# Editing a minibinder against a DUF1870 family protein

How does a binder cover a greasy surface without stranding the polar groups beside it? On the DUF1870 family protein from Mobiluncus mulieris, a largely helical site mixes nonpolar side chains with charges and amides, which need new partners if they lose contact with water.

Target sequence: MTPLEFQAIRQIIGYSVKELADYLGANPSSITRWSSEETPIPTRIETATNTLLQKFIAGVAVAAAGRLPVATTAIEYEPLAEKISAQLGFPVPWFTYRALIGAGMLRLVSAAPIF

Starting minibinder, with 80 residues and three helices: SVDDRLRAAGIRLGLTATQIIGMLQFYRVRTMPARYFRLHREIRGDRGAERALRAAAEREWERQNRQYDREEAALARALQ

Predicted structure:
Amino acid sequence: MTPLEFQAIRQIIGYSVKELADYLGANPSSITRWSSEETPIPTRIETATNTLLQKFIAGVAVAAAGRLPVATTAIEYEPLAEKISAQLGFPVPWFTYRALIGAGMLRLVSAAPIF
Amino acid sequence: SVDDRLRAAGIRLGLTATQIIGMLQFYRVRTMPARYFRLHREIRGDRGAERALRAAAEREWERQNRQYDREEAALARALQ
């Protein structure tokens, strides 16, 4: 896994540096260093980051099928976050929820390969 | 632009403001690593500048996240 790929995965999932650090059991400064070529990415971190991406991709399929609870604002989402995170098997903050919904909807509206 | 096409398509399909902004958010975020890579290439080899660029890119990421929230609210009002 390259530093660019590592950073891209975090941004696609919609995690802050802190949220990814918490998920991986790492310091936030380590997220920054792995993203920038300053230090090699440990194998356990690659594996965990790839697992997180696969969970996100599976969550996109759930969103595309219309099987996620509906929230229309960040305030409305707040009480649903724990339930949705449990349903999908990883922490889903608001930005990640909106990314899941957005990715799911893009499959419905695109006639061209936007993806 | 792709943003305009996605917004128009979402409105035609009756999608919610959250769904429409989610589409724009995901599309824009998919292109963000390419922008960071171009900026980083210009200053490669200067560790102080690389750290400063990375910090600035992270602040910009957080600013964009707040902008999506504002865009969502504005779109929700427009669709009422």

All structures and binding changes here are computed predictions, unconfirmed by measurement. Each mutant is built from, and compared with, the best design so far, called the incumbent.

## Arg30Leu and Thr31Ala

Do Arg30Leu and Thr31Ala make this binder stickier to the target? Yes, it is predicted to be stickier, and both edits carry forward.

In binder helix 2, Arg30 hydrogen-bonds to the backbone of target Ile114, whereas leucine only grazes target Ile12. Position 31 has no lasting contact either way. Leucine may suit the nonpolar surroundings better, but neither edit can be credited alone.

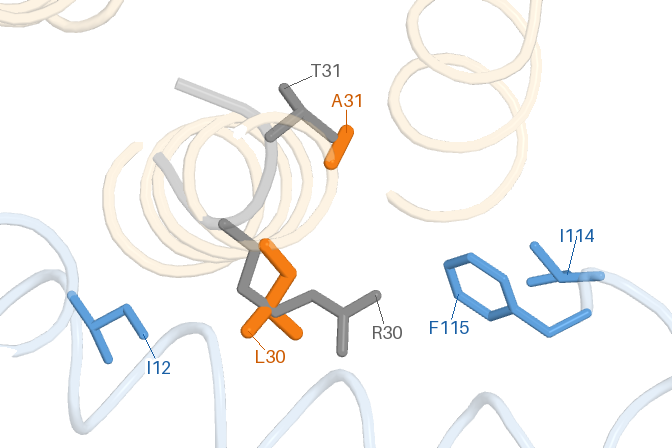
Arg30Leu and Thr31Ala, with old side chains gray, new ones orange, and target Ile12, Ile114 and Phe115 blue. In every panel, a dashed line is a polar contact in that particular model; the text goes by what most predictions agree on, which may be fewer bonds.

## Arg5Glu and Ala9Glu

Does the mutant with Arg5Glu and Ala9Glu bind about as well as the incumbent? No, it is predicted to bind worse and is dropped.

In binder helix 1, position 5 makes no steady contact before or after, and Glu9 loses alanine's faint touch on target Ile114. The added negative charge may matter, but the contacts explain little.

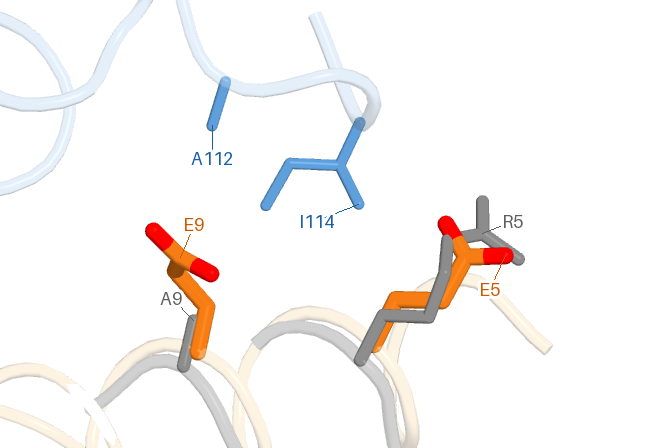
Arg5Glu and Ala9Glu with target Ala112 and Ile114.

## Leu6Phe and Asn65Thr

True or false: Leu6Phe with Asn65Thr would boost affinity? False; predicted affinity goes down, and the incumbent stays.

Binder Leu6 rests against target Leu106 and Phe115, while phenylalanine keeps only Leu106. In helix 3, threonine preserves position 65's packing on target Phe95. Binder Arg54 and Trp61 gain contacts with target Gln7 and Phe95, respectively, which apparently fail to compensate.

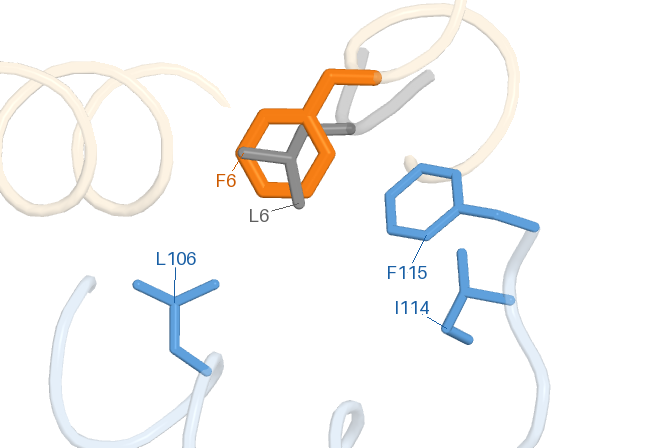
Leu6Phe with target Leu106, Ile114 and Phe115.

## Arg5Glu

Does Arg5Glu alone reduce the binder's hold on the target? Yes, the predicted hold is greatly reduced, and the edit is discarded.

Neither side chain steadily touches the target, although neighbouring binder Leu6 loses its packing on target Phe115. Reversing the charge may disturb how helix 1 sits. The contacts do not explain why the loss is milder alongside Ala9Glu.

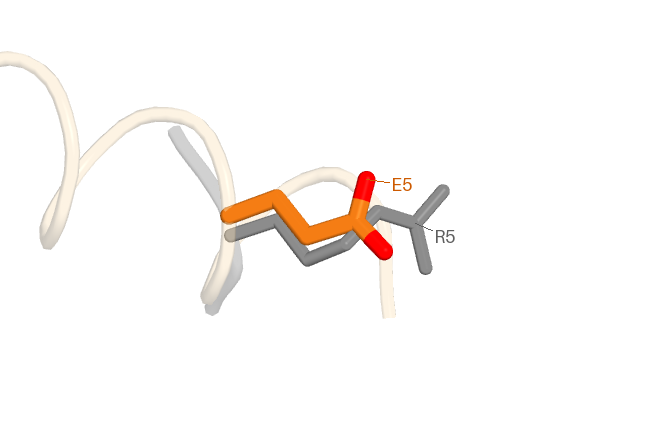
Arg5Glu, with no target residue close enough to draw.

## Phe26Leu and Ala57Tyr

Will Phe26Leu and Ala57Tyr let the binder engage more strongly? No, far less strongly in the prediction, so neither is kept.

In binder helix 2, Phe26 lies against target Phe56, Ala103 and Leu106; the smaller leucine misses Phe56. In helix 3, tyrosine turns alanine's glancing contact with target Gln7 and Gln11 into packing and hydrogen-bonds to Gln11, while binder Arg51 gains a salt bridge to target Glu38. Losing the aromatic contact may outweigh these gains, though tyrosine's bulk could also contribute.

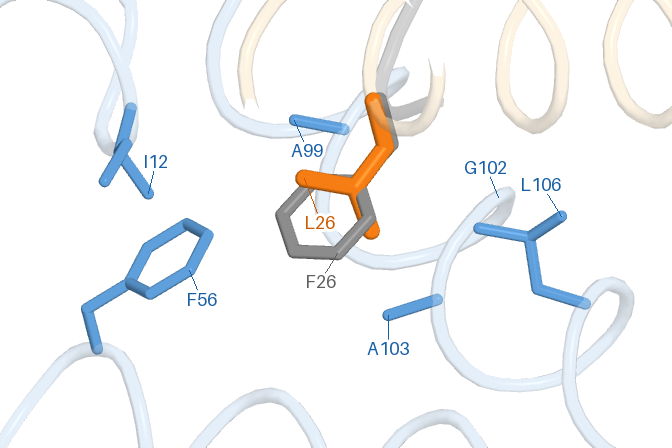
Phe26Leu with target residues including Phe56, Ala103 and Leu106.

## Leu13Val and Glu58Asp

Do Leu13Val and Glu58Asp make the binder stickier? No, it is modelled as much less sticky, and the incumbent stands.

Valine loses binder Leu13's light touch on target Val109. In helix 3, aspartate retains the salt bridge to target Arg10 and the hydrogen bond to target Gln11. So little changes that the contacts cannot explain the drop, although both replacements are poorer helix formers.

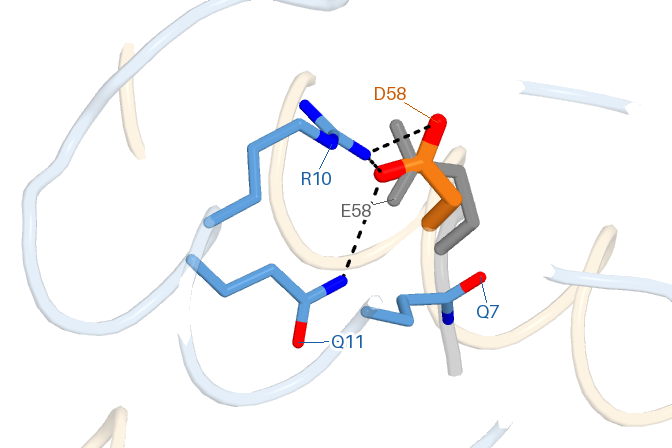
Glu58Asp with target Gln7, Arg10 and Gln11.

## Val29Pro and Trp61Tyr

The mutant with Val29Pro and Trp61Tyr binds about as well as the incumbent: true or false? False; it is predicted to bind far worse and is set aside.

Binder Val29 nestles against target Gln11 and Ile12. Binder Trp61 covers target Gln11 and Gly14 and hydrogen-bonds to the Gln11 backbone. The mutant cannot be placed reliably, so its contacts are unknown. Proline lacks a backbone amide hydrogen and could disrupt helix 2, but this pair does not isolate it.

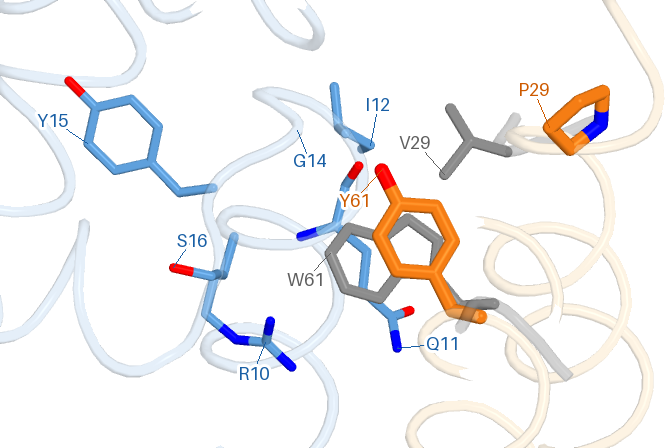
Val29Pro and Trp61Tyr laid onto the incumbent's pose, with target residues including Gln11, Ile12 and Gly14.

## Thr18Asp and Glu58Thr

Would Thr18Asp with Glu58Thr boost affinity? No, computed affinity falls sharply, and both edits are dropped.

Binder Thr18, in helix 2, hydrogen-bonds to the backbone of target Thr72, and binder Glu58 pairs with target Arg10 and Gln11. The mutant's binding position is uncertain. Either edit could be costly, since aspartate lacks threonine's hydroxyl donor and threonine cannot form a salt bridge.

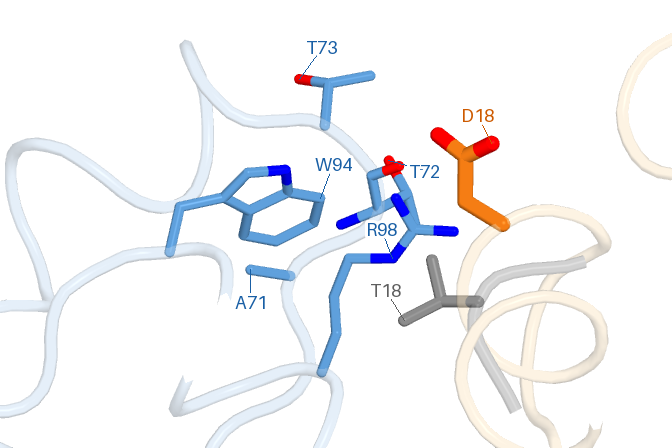
Thr18Asp with target Ala71, Thr72, Thr73, Trp94 and Arg98.

## Ala9Val and Glu50Asp

Do Ala9Val and Glu50Asp loosen the binder's hold? Yes, the predicted hold is far weaker, so the incumbent remains.

Binder Ala9 just brushes target Ile114, and Glu50, in helix 3, sits near the like charge of target Glu38. No dependable arrangement emerges for the mutant, and these marginal contacts leave the loss unexplained.

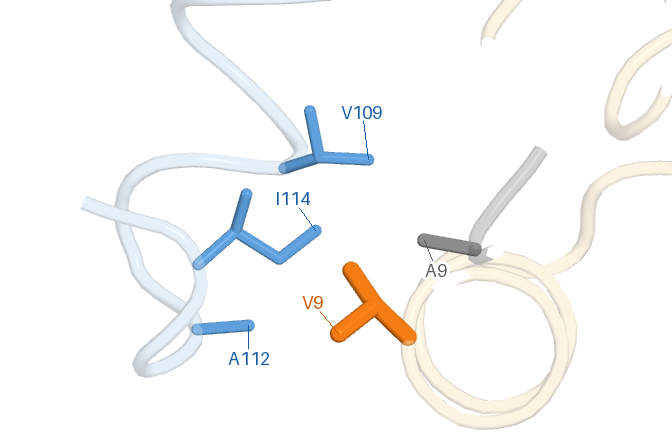
Ala9Val laid onto the incumbent's pose, with target Val109, Ala112 and Ile114.

## Ile21Gln

Will Ile21Gln let the binder engage more strongly? No, it is expected to engage far less strongly, and isoleucine stays.

In binder helix 2, Ile21 leans on target Arg98; the mutant cannot be positioned with confidence. Arginine has a hydrocarbon stem beneath its charged tip, and a polar amide may cover it less well than isoleucine does.

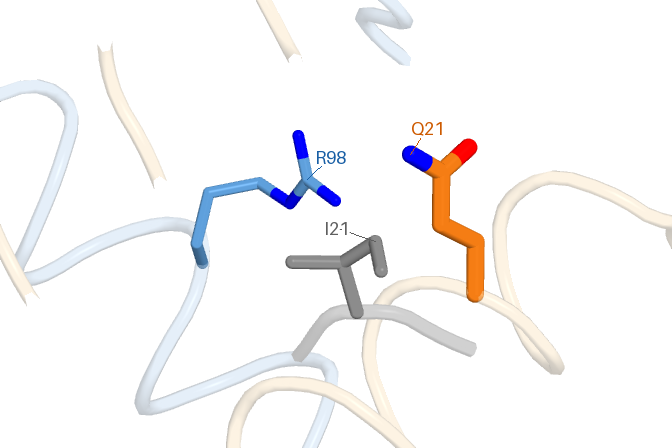
Ile21Gln with target Arg98.

## Pro33Ile

Does Pro33Ile make the binder stickier? Yes, far stickier by prediction, and this mutant becomes the incumbent.

In binder helix 2, Pro33 scarcely reaches target Ile12, whereas isoleucine settles against both Ala8 and Ile12. Binder Phe26 also gains packing on target Ile12, and binder Phe37 on target Ala8. A larger nonpolar side chain and a more regular helix plausibly seat this whole face better.

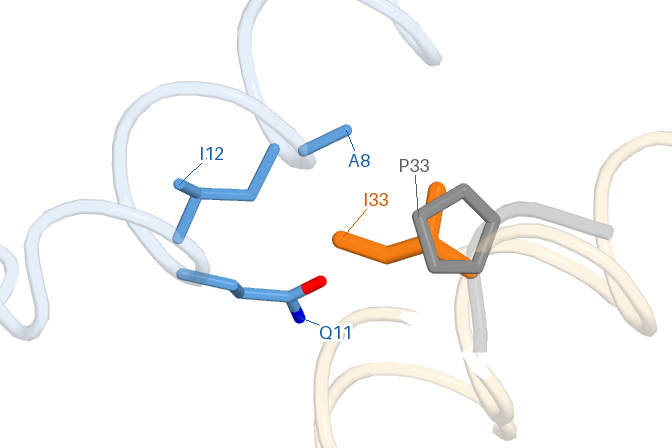
Pro33Ile with target Ala8, Gln11 and Ile12.

## Arg54Asn

The Arg54Asn mutant and the incumbent bind about equally: true or false? True, as predicted here, so the incumbent is retained.

In binder helix 3, Arg54 contacts target Pro3, Leu4, Gln7, Ser35 and Ser36 and forms a salt bridge with target Glu37. Asparagine keeps only the Leu4 packing and the hydrogen bonds with Gln7 and Ser35. New packing by binder Glu50 and Arg51 on target Glu37 may offset the losses.

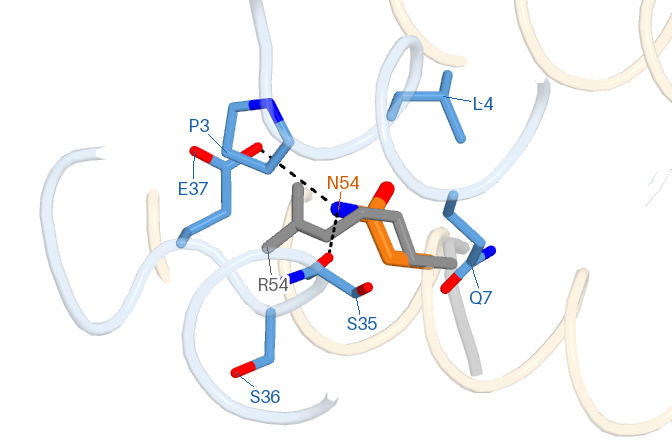
Arg54Asn with target Pro3, Leu4, Gln7, Ser35, Ser36 and Glu37.

## Trp61Tyr

True or false: Trp61Tyr alone would boost affinity? False; predicted affinity stays about level, and tryptophan remains.

In binder helix 3, tyrosine still lies on target Gln11 and hydrogen-bonds to its backbone, giving up only target Gly14. Either aromatic donor seems adequate. This points to Val29Pro as the likelier cause of the earlier pair's loss, although the incumbent has since changed.

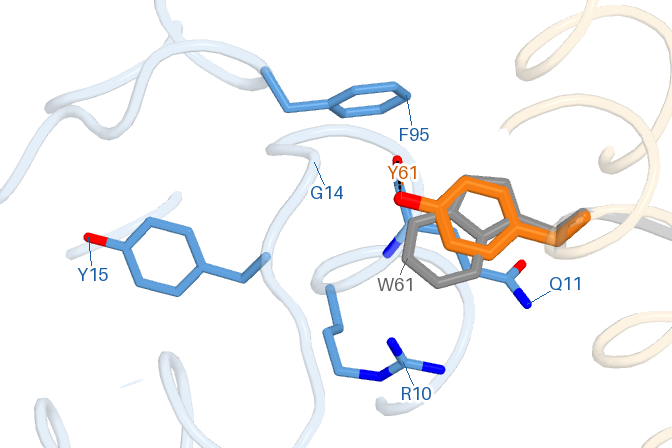
Trp61Tyr with target residues including Gln11 and Gly14.

## Leu13Gln and Ile33Leu

Do Leu13Gln and Ile33Leu reduce the binder's hold? No, the modelled hold is essentially unaffected, and neither edit is adopted.

Binder Gln13 skims target Val109 as leucine does, and binder Leu33 preserves the packing on target Ala8 and Ile12. Position 33 appears to accept either aliphatic shape.

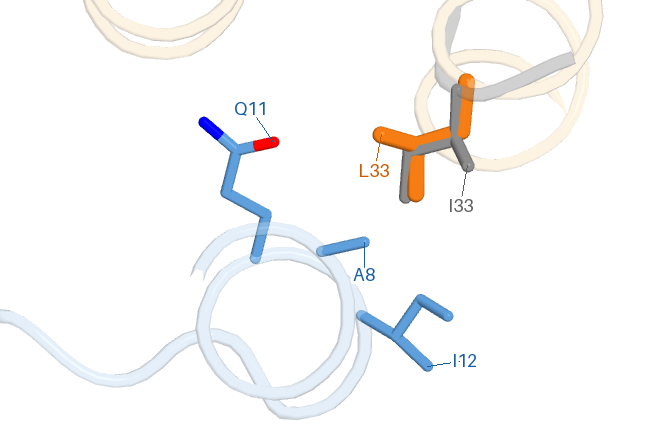
Ile33Leu with target Ala8, Gln11 and Ile12.

## Glu50Gln

Will Glu50Gln let the binder engage more strongly? No, about as strongly in the prediction, so glutamate stays.

Binder Glu50 now lies near target Glu37. Glutamine removes that pairing of like charges but forms no steady contact. Perhaps water already screens the repulsion.

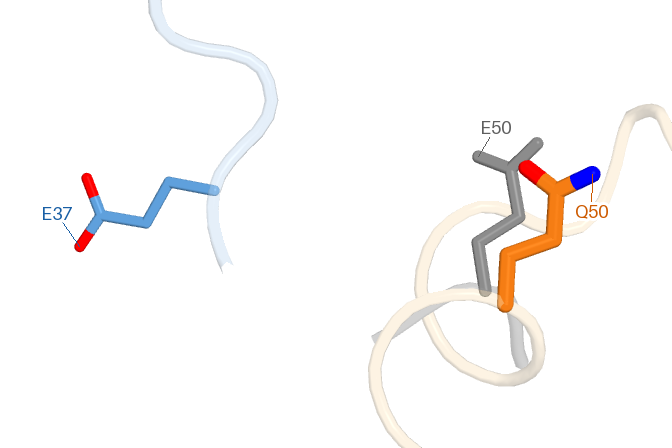
Glu50Gln with target Glu37.

## Gln25Leu and Leu30Glu

Do Gln25Leu and Leu30Glu make the binder stickier? No, it is predicted to be far less sticky, and both are rejected.

In binder helix 2, Gln25 rests on target Phe95 and hydrogen-bonds to its backbone and to target Arg98; leucine merely grazes Arg98. Glutamate loses binder Leu30's packing on target Ile12. Binder Thr18 and Phe26 gain packing, but binder Met23 loses target Gly102, and binder Val29 loses target Gln11 and Ile12. Both edits plausibly mismatch their surroundings, and their effects cannot be separated.

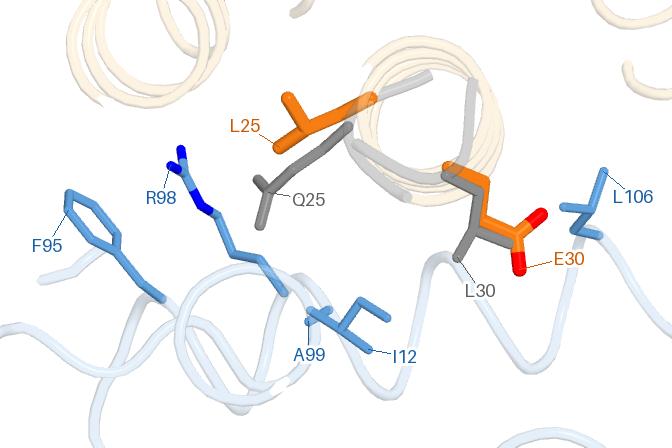
Gln25Leu and Leu30Glu with target residues including Ile12, Phe95 and Arg98.

## What this target wants

The best design overall carries Arg30Leu, Thr31Ala and Pro33Ile and is predicted to bind far better than the start.

Final sequence: SVDDRLRAAGIRLGLTATQIIGMLQFYRVLAMIARYFRLHREIRGDRGAERALRAAAEREWERQNRQYDREEAALARALQ

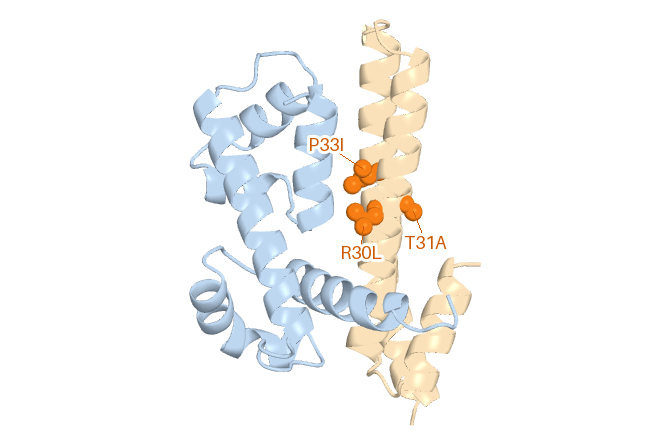
The final complex, with the target pale blue, the binder pale orange, and the Arg30Leu, Thr31Ala and Pro33Ile side chains as orange spheres.

The predictions favor a nonpolar face on binder helix 2. Phe26, Val29, Leu30 and Ile33 gather around target Ile12, with the Phe26 ring also reaching target Phe56. The clearest gain comes from isoleucine at 33, where leucine also seems to serve. Beside target Arg98, binder position 21 favors isoleucine over glutamine.

Around that face, the favored designs keep matched polar groups: binder Thr18 for the target's Thr72 backbone, Gln25 for target Phe95 and Arg98, and Glu58 for target Arg10 and Gln11, though these are tested only in paired edits. Binder position 61 accepts tryptophan or tyrosine, while Arg54Asn and Glu50Gln change little.

The predictions argue against proline at binder position 33 and probably 29, and against glutamate at 5 and possibly 30. They also caution against judging by contacts alone, since an edit that never touches the target can still cost much predicted affinity.